Target, a putative DNA-binding protein of the MmcQ/YjbR family from Bacteroidota: MNIEQLYEYCLNKKAVTEHFPFDDNVLVFKVLGKMFLLTGLDTWEKGEAAINLKCDPDYALELRETYESVEPGYHMSKKHWNTVRVYKGEISPKLLSELIDHSYDLVVKSLPKKIRASL

Starting binder, a 122-residue nanobody: QVQLVESGGGSVQPGESLRLSCQASGRDFSKITMAWYRQAPGKQRELVARISYDGEIKYGDSAWGRFTISRDNTRNTVYLQMTSLNVEDTAVYYCNGFGQDDDSDSDFEIYWGRGTQVTVSS

Here is the predicted structure of the unmutated complex.
Amino acid sequence: MNIEQLYEYCLNKKAVTEHFPFDDNVLVFKVLGKMFLLTGLDTWEKGEAAINLKCDPDYALELRETYESVEPGYHMSKKHWNTVRVYKGEISPKLLSELIDHSYDLVVKSLPKKIRASL
Amino acid sequence: QVQLVESGGGSVQPGESLRLSCQASGRDFSKITMAWYRQAPGKQRELVARISYDGEIKYGDSAWGRFTISRDNTRNTVYLQMTSLNVEDTAVYYCNGFGQDDDSDSDFEIYWGRGTQVTVSS
């Protein structure tokens, strides 16, 4: 998955918006105002693409044990976020899409019922 | 609610040094990733340095080798030691904080200071 494919995949999800909350490098995708994906565009340009995703804490530990490319969240909550090193090629496009969906779904479930109903 | 107050800015000549400080007030500073950004007139805001709550550091391209970020969690303070300053370092320097609750029930919170001016001129 390249940066253009990531962009399309995330923006095709319901109620997703793109944001640059720090500078023009850090790309954030939010669903109804809550972040589910963060990536530095510089990592894609350098061929070291990495994505930060929210994850169930038990599943996150399982993923980190199974895949070298899945690490505790970089500069984020290490309990609830993983950093996925996409550039290593270990994580298939299908699995990456599933991890993105997992993060999106977790964030949606955390929304107040009234807000979630607008989906 | 976290408030960030920068200090230590001022006017210096090329080759001189400055130390910026950012005092954080409010809740748990030890769980917040802290950073310095800068913005020169007519330019985009750019990362100078970031230091996570557990001490991991990233430097922006402009700061590499000349600037040092550090934090003192007992004083709720982050520092930027700037050396070998040149005219291109003239900018407003902003303190930034980034964090969320341990339980991740809330969205990530982003905090900005008002900025402190650094001017390098002969």

The site comprised two target loop segments, P21 to D24 and Y74 to H80, together with the strand residues K34, M35, L38, K54 and W81. Residues were numbered sequentially along each chain, without an antibody numbering scheme. All structures were computed, and changes in binding reflected how a structure prediction model rated each variant's interface, not any measurement. Each design was made from, and compared with, the best one so far, called the parent sequence. Mutations always refer to the nanobody.

The first design was S52A+I110M. In CDR2, S52 had rested against the target's H75, and in CDR3, I110 had lain against target P21 and F22. Computed binding went up, and this became the parent sequence. Both new side chains kept the same partners, while binder R45 gained a hydrogen bond to the P21 backbone and binder D105 a salt bridge with target K54. These additions may explain the gain, but neither mutation could be credited alone.

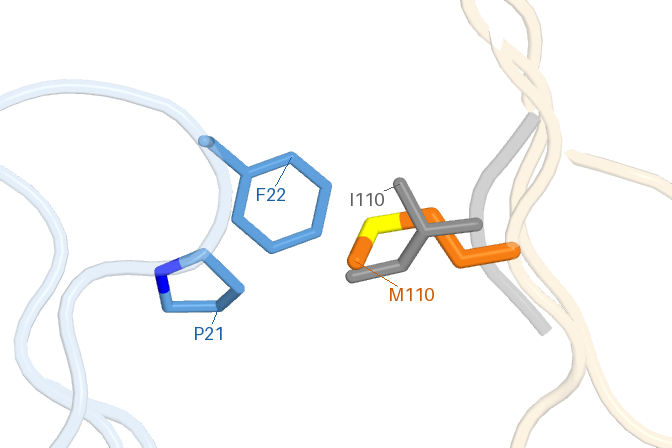
I110M beside target P21 and F22, with the old side chain in gray, the new one in orange and target residues in blue. Throughout, dashed lines are the polar contacts of just the one model drawn; the description keeps to bonds found in a majority of the models.

R50G+F108P replaced a CDR2 arginine that touched target H75 and a CDR3 phenylalanine that met target M35, M76 and W81. Predicted binding was about the same, and the parent sequence stayed. The nanobody shifted its pose: the G50 backbone hydrogen-bonded to target Y74, P108 met F22, M35 and M76, and binder Y37 left target F22 and D23. Gains and losses may have cancelled.

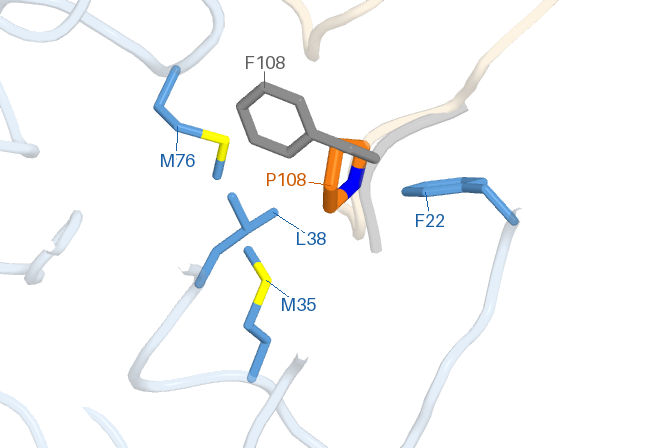
F108P with target F22, M35, L38 and M76, the old binder laid onto the new pose.

D102E lengthened an acidic CDR3 residue that hydrogen-bonded to target S77 and, through its backbone, to H80. The predicted effect was neutral, so it was not retained. E102 kept the H80 bond, leaned on S77 and bonded to the K78 backbone, apparently trading one polar contact for a comparable one.

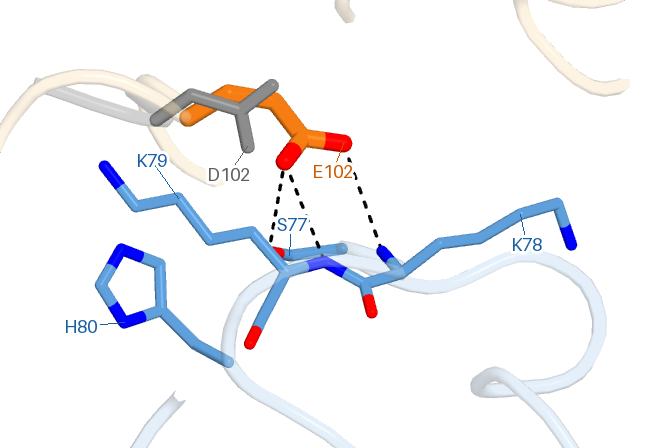
D102E with target S77, K78, K79 and H80.

In T33H+M110Y, the CDR1 threonine had hydrogen-bonded to the backbone of target H75, and the methionine had covered target P21 and F22. This design was expected to be a weaker binder and was dropped. Both rings kept those contacts, and Y110 even added a hydrogen bond to target K30, but binder D54 lost its salt bridge with target K78 and binder D102 its bond to S77. The extra bulk at either position may have disturbed neighbouring interactions.

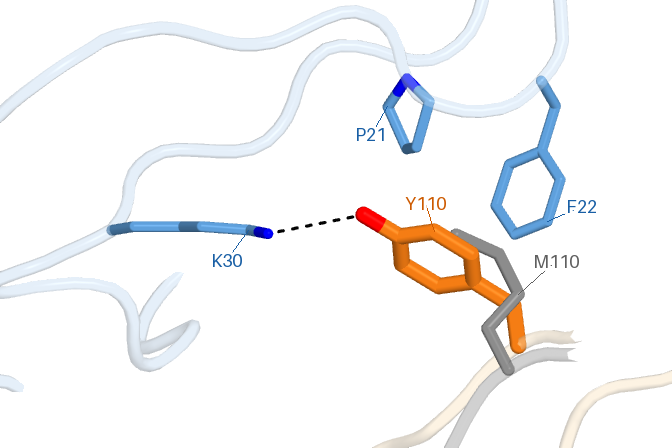
M110Y with target P21, F22 and K30.

F108P+M110I replaced the phenylalanine lying against target M35, M76 and W81 and restored isoleucine beside target P21 and F22. Predicted binding was stronger, and both mutations were carried forward. Each position kept its partners, while binder T33 now bonded to the H75 side chain instead of its backbone, and the salt bridge between binder D54 and target K78 was lost. Proline restricts the backbone and may have steadied CDR3 while still offering a nonpolar surface, although its contribution was not separated from that of M110I.

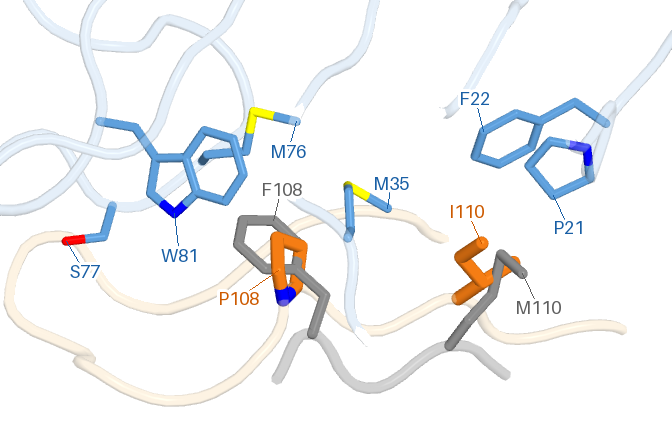
F108P+M110I with target P21, F22, M35, M76, S77 and W81.

D102E was then made in the new parent sequence, where the aspartate touched target K78 and its backbone hydrogen-bonded to S77, K78 and K79. Computed binding hardly moved, and the aspartate stayed. Glutamate preserved all of these contacts, plausibly because main-chain bonds depend little on side-chain length.

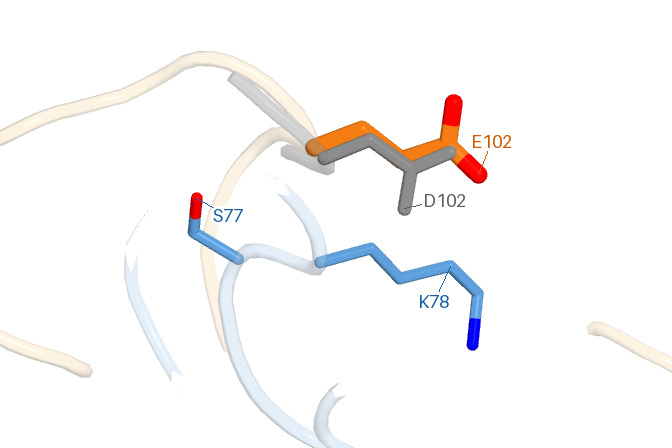
D102E with target S77 and K78.

E56Y exchanged a CDR2 glutamate that both touched and hydrogen-bonded to target Y74. The predicted effect was negligible, and the mutation was set aside. The tyrosine only grazed Y74, which suggested that the glutamate's bond had been worth little.

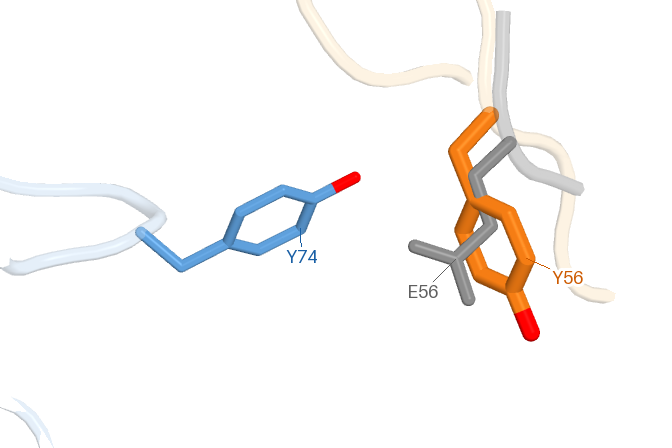
E56Y beside target Y74.

T33S removed a methyl group from the threonine that lay against target H75 and hydrogen-bonded to it. Predicted binding held level, leaving the parent sequence in place. Serine kept the bond without the packing, and binder Y53 gained a bond to the backbone of target Y74. A small hydroxyl-bearing residue seemed sufficient here.

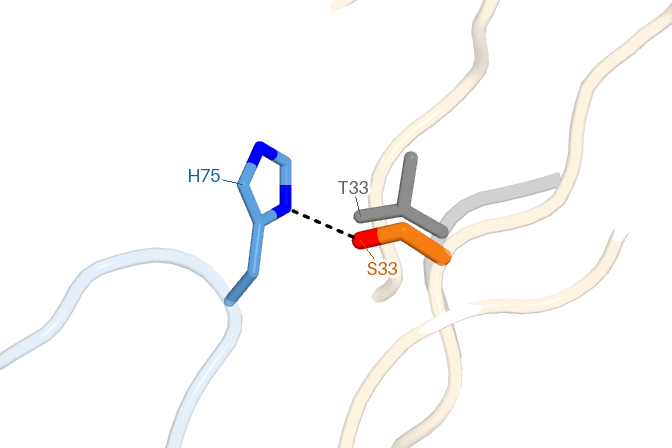
T33S beside target H75.

R50Y+F98H altered an arginine that only brushed target H75 and a CDR3 phenylalanine nestled among target F22, L38, H75 and M76. Computed binding went down sharply, and the design was discarded. Y50 made new contacts with Y74 and H75, but H98 no longer reached L38 or M76, and binder A52 and D54 lost hold of Y74. A smaller, more polar ring probably suited this largely hydrophobic patch poorly, though R50Y may have shared the blame.

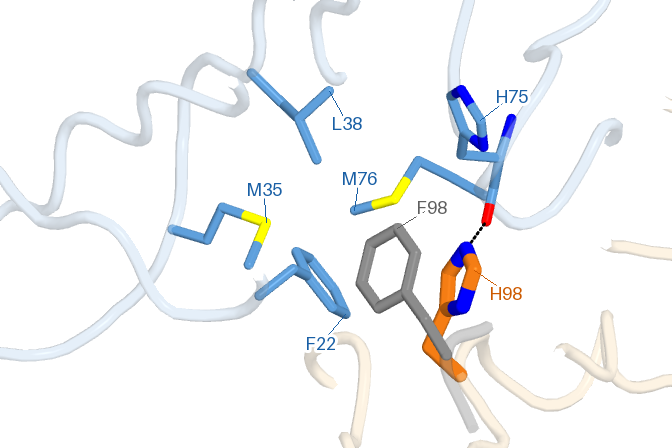
F98H with target F22, M35, L38, H75 and M76.

F98A+D102E changed the same phenylalanine, along with the aspartate whose backbone bonded to target S77, K78 and K79. The predicted effect was strongly negative, and neither mutation was kept. A98 touched only target F22, and E102 retained only the S77 bond. Since D102E alone had been neutral in this parent sequence, the likely cause was removal of the ring, which would leave the hydrophobic patch unfilled.

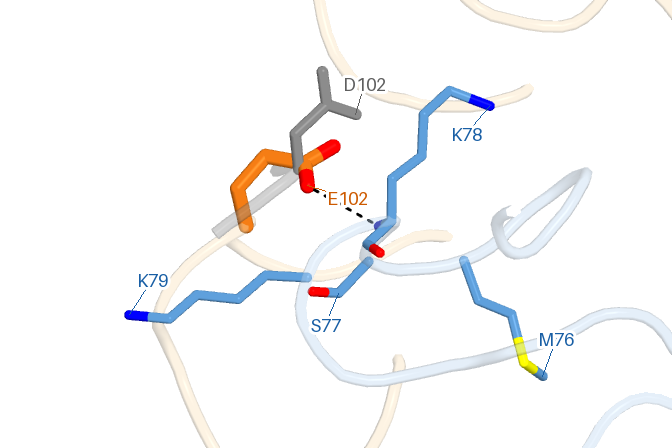
D102E with target M76, S77, K78 and K79.

F98N+Q100S paired another replacement of that ring with shortening of a CDR3 glutamine, which had rested on target M76 and S77 and bonded to the S77 backbone. The design was expected to be a much weaker binder and was not adopted. N98 met only F22, S100 scarcely reached S77, and binder T33 lost target H75. Both short, polar side chains appeared unable to cover the surface their predecessors had occupied.

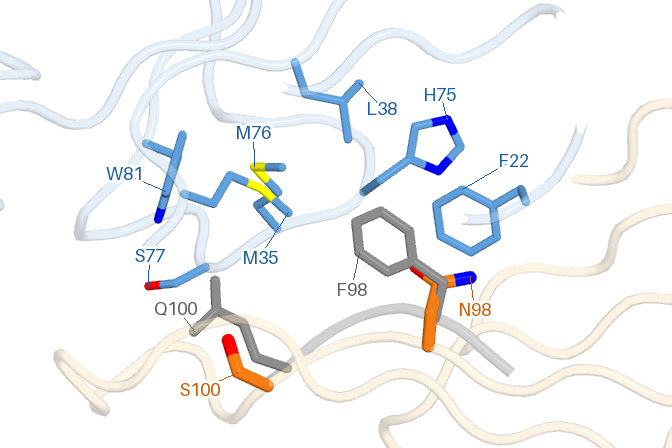
F98N+Q100S with target F22, M35, L38, H75, M76, S77 and W81.

K31S changed a CDR1 lysine with no stable contact to the target. Predicted binding was essentially unchanged, and the lysine remained. Serine made no lasting contact either, as would be expected outside the interface.

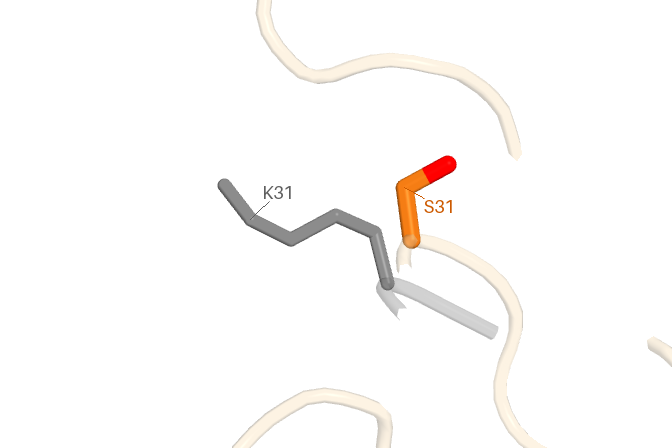
K31S, with no target residue near enough to be drawn.

In T33I+D103Y, the threonine had touched and bonded to target H75, and the backbone of the CDR3 aspartate had bonded to target H80. Computed binding went down, so the parent sequence was retained. I33 still touched H75 but had no hydroxyl to bond with, Y103 made no persistent contact, and binder D54 lost target Y74. The missing hydrogen bonds may account for the decline, though the two mutations were not separated.

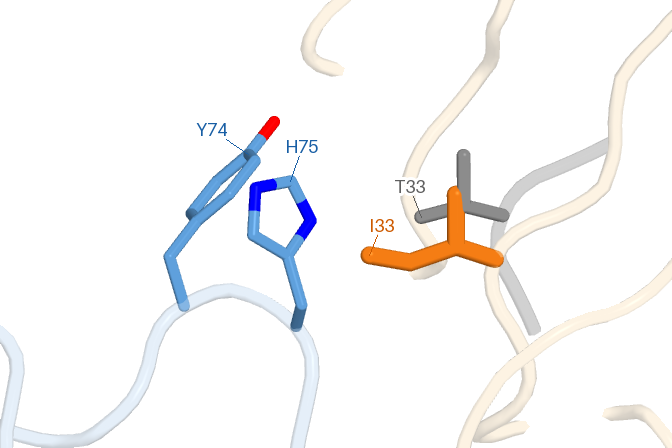
T33I with target Y74 and H75.

E56F put a nonpolar ring in place of the glutamate bonded to target Y74. The design was expected to bind about as well as the parent sequence and was not carried forward. Like tyrosine before it, phenylalanine made only glancing contact with Y74, so an aromatic residue here seemed to find nothing to stack against.

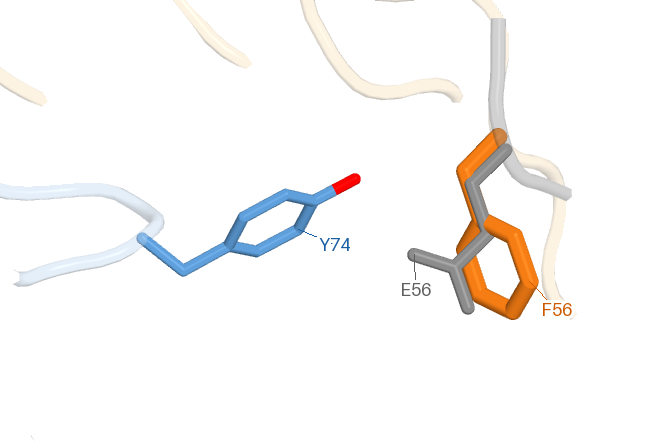
E56F beside target Y74.

K58D reversed the charge of a CDR2 lysine that formed a salt bridge with target D42. The predicted effect was positive, and this design became the parent sequence. D58 lay against target Y74 and hydrogen-bonded to both Y74 and H75. Binder T33 regained the H75 backbone, A52 moved from Y74 to H75, and D54 recovered its salt bridge with target K78. A short carboxylate can accept hydrogen bonds from both the tyrosine hydroxyl and the histidine ring, and this apparently seated CDR2 better than the bridge to D42 had.

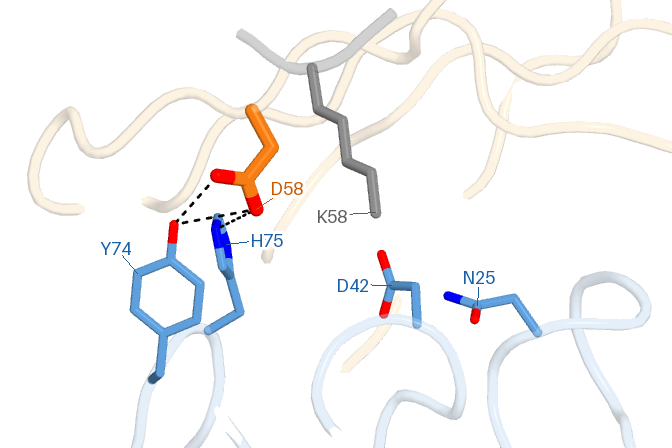
K58D with target N25, D42, Y74 and H75.

D58Y+S104T replaced that aspartate, bonded to target Y74 and H75, and a CDR3 serine whose backbone bonded to target H80. Predicted binding was weaker, and the design was abandoned. Y58 made no stable contact, T104 only skimmed S77 and H80, and the contacts that T33, A52 and D54 had recovered with K58D disappeared. This was consistent with the aspartate organizing its neighbours, although S104T may also have contributed.

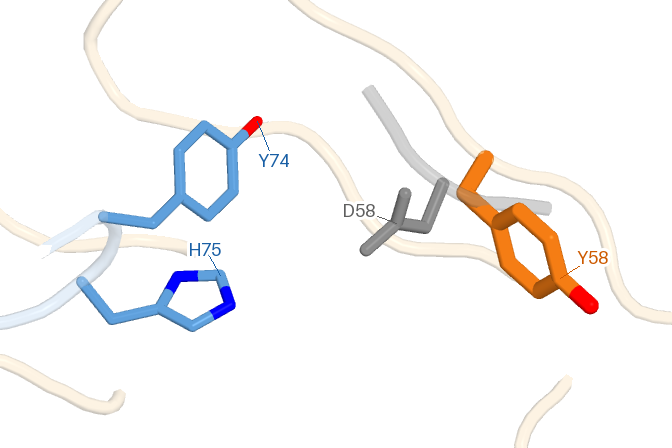
D58Y with target Y74 and H75.

N96M+F98L changed a CDR3 asparagine beside target F22 and the phenylalanine that now contacted target F22, M35, L38 and M76. Computed binding went down steeply, and the parent sequence stood. Both new residues touched only F22. Hydrophobicity alone therefore seemed insufficient at position 98, where leucine lacked the reach of the ring, though N96M was never tested separately.

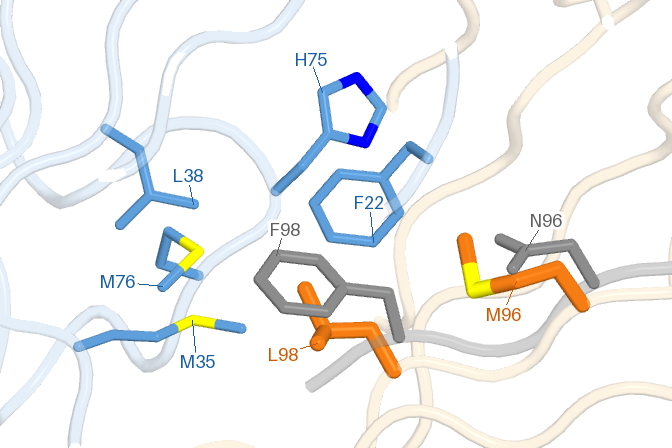
N96M+F98L with target F22, M35, L38, H75 and M76.

The best design overall carried S52A+K58D+F108P, with position 110 back at its original isoleucine. Its interface was modelled with confidence, and its predicted binding was far stronger than that of the starting nanobody.

Final sequence: QVQLVESGGGSVQPGESLRLSCQASGRDFSKITMAWYRQAPGKQRELVARIAYDGEIDYGDSAWGRFTISRDNTRNTVYLQMTSLNVEDTAVYYCNGFGQDDDSDSDPEIYWGRGTQVTVSS

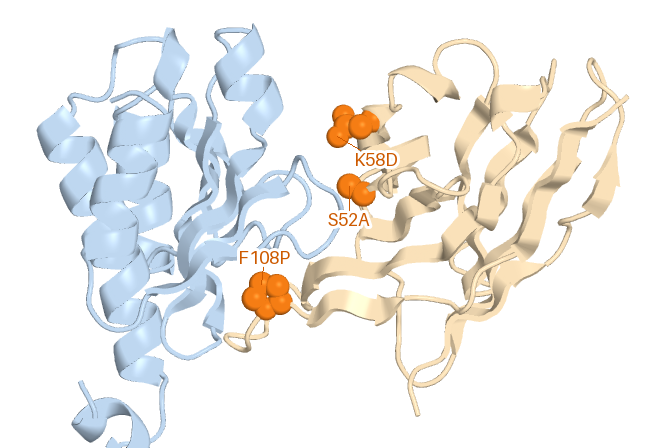
The final complex, with the target in pale blue, the nanobody in pale orange and side chains that differ from the start as orange spheres.

Taken together, the predictions favored a binder that covered the target's hydrophobic patch and hydrogen-bonded to the adjacent loop. Binder F98 appeared central, spanning target F22, M35, L38 and M76. Every design that replaced it had far weaker predicted binding, although each also carried a second mutation. Nonpolar P108 and I110 extended the coverage to target W81 and P21, while framework Y37 and W112 flanked F22 and R45 bonded to the backbone there.

At target Y74 and H75, the predictions favored compact side chains: aspartate at binder position 58, the only single mutation to raise computed binding, threonine or serine at 33, and alanine at 52. Around the edge, binder D54, D105 and D107 paired with target K78, K54 and K34, respectively, and Q100, D102 and S104 bonded to the stretch from S77 to W81. Positions 31, 56 and 102 tolerated the single mutations tried without benefiting from them. The changes to avoid, all judged from paired mutations, were smaller or more polar residues at 98, histidine or isoleucine at 33, and tyrosine at 58, 103 or 110.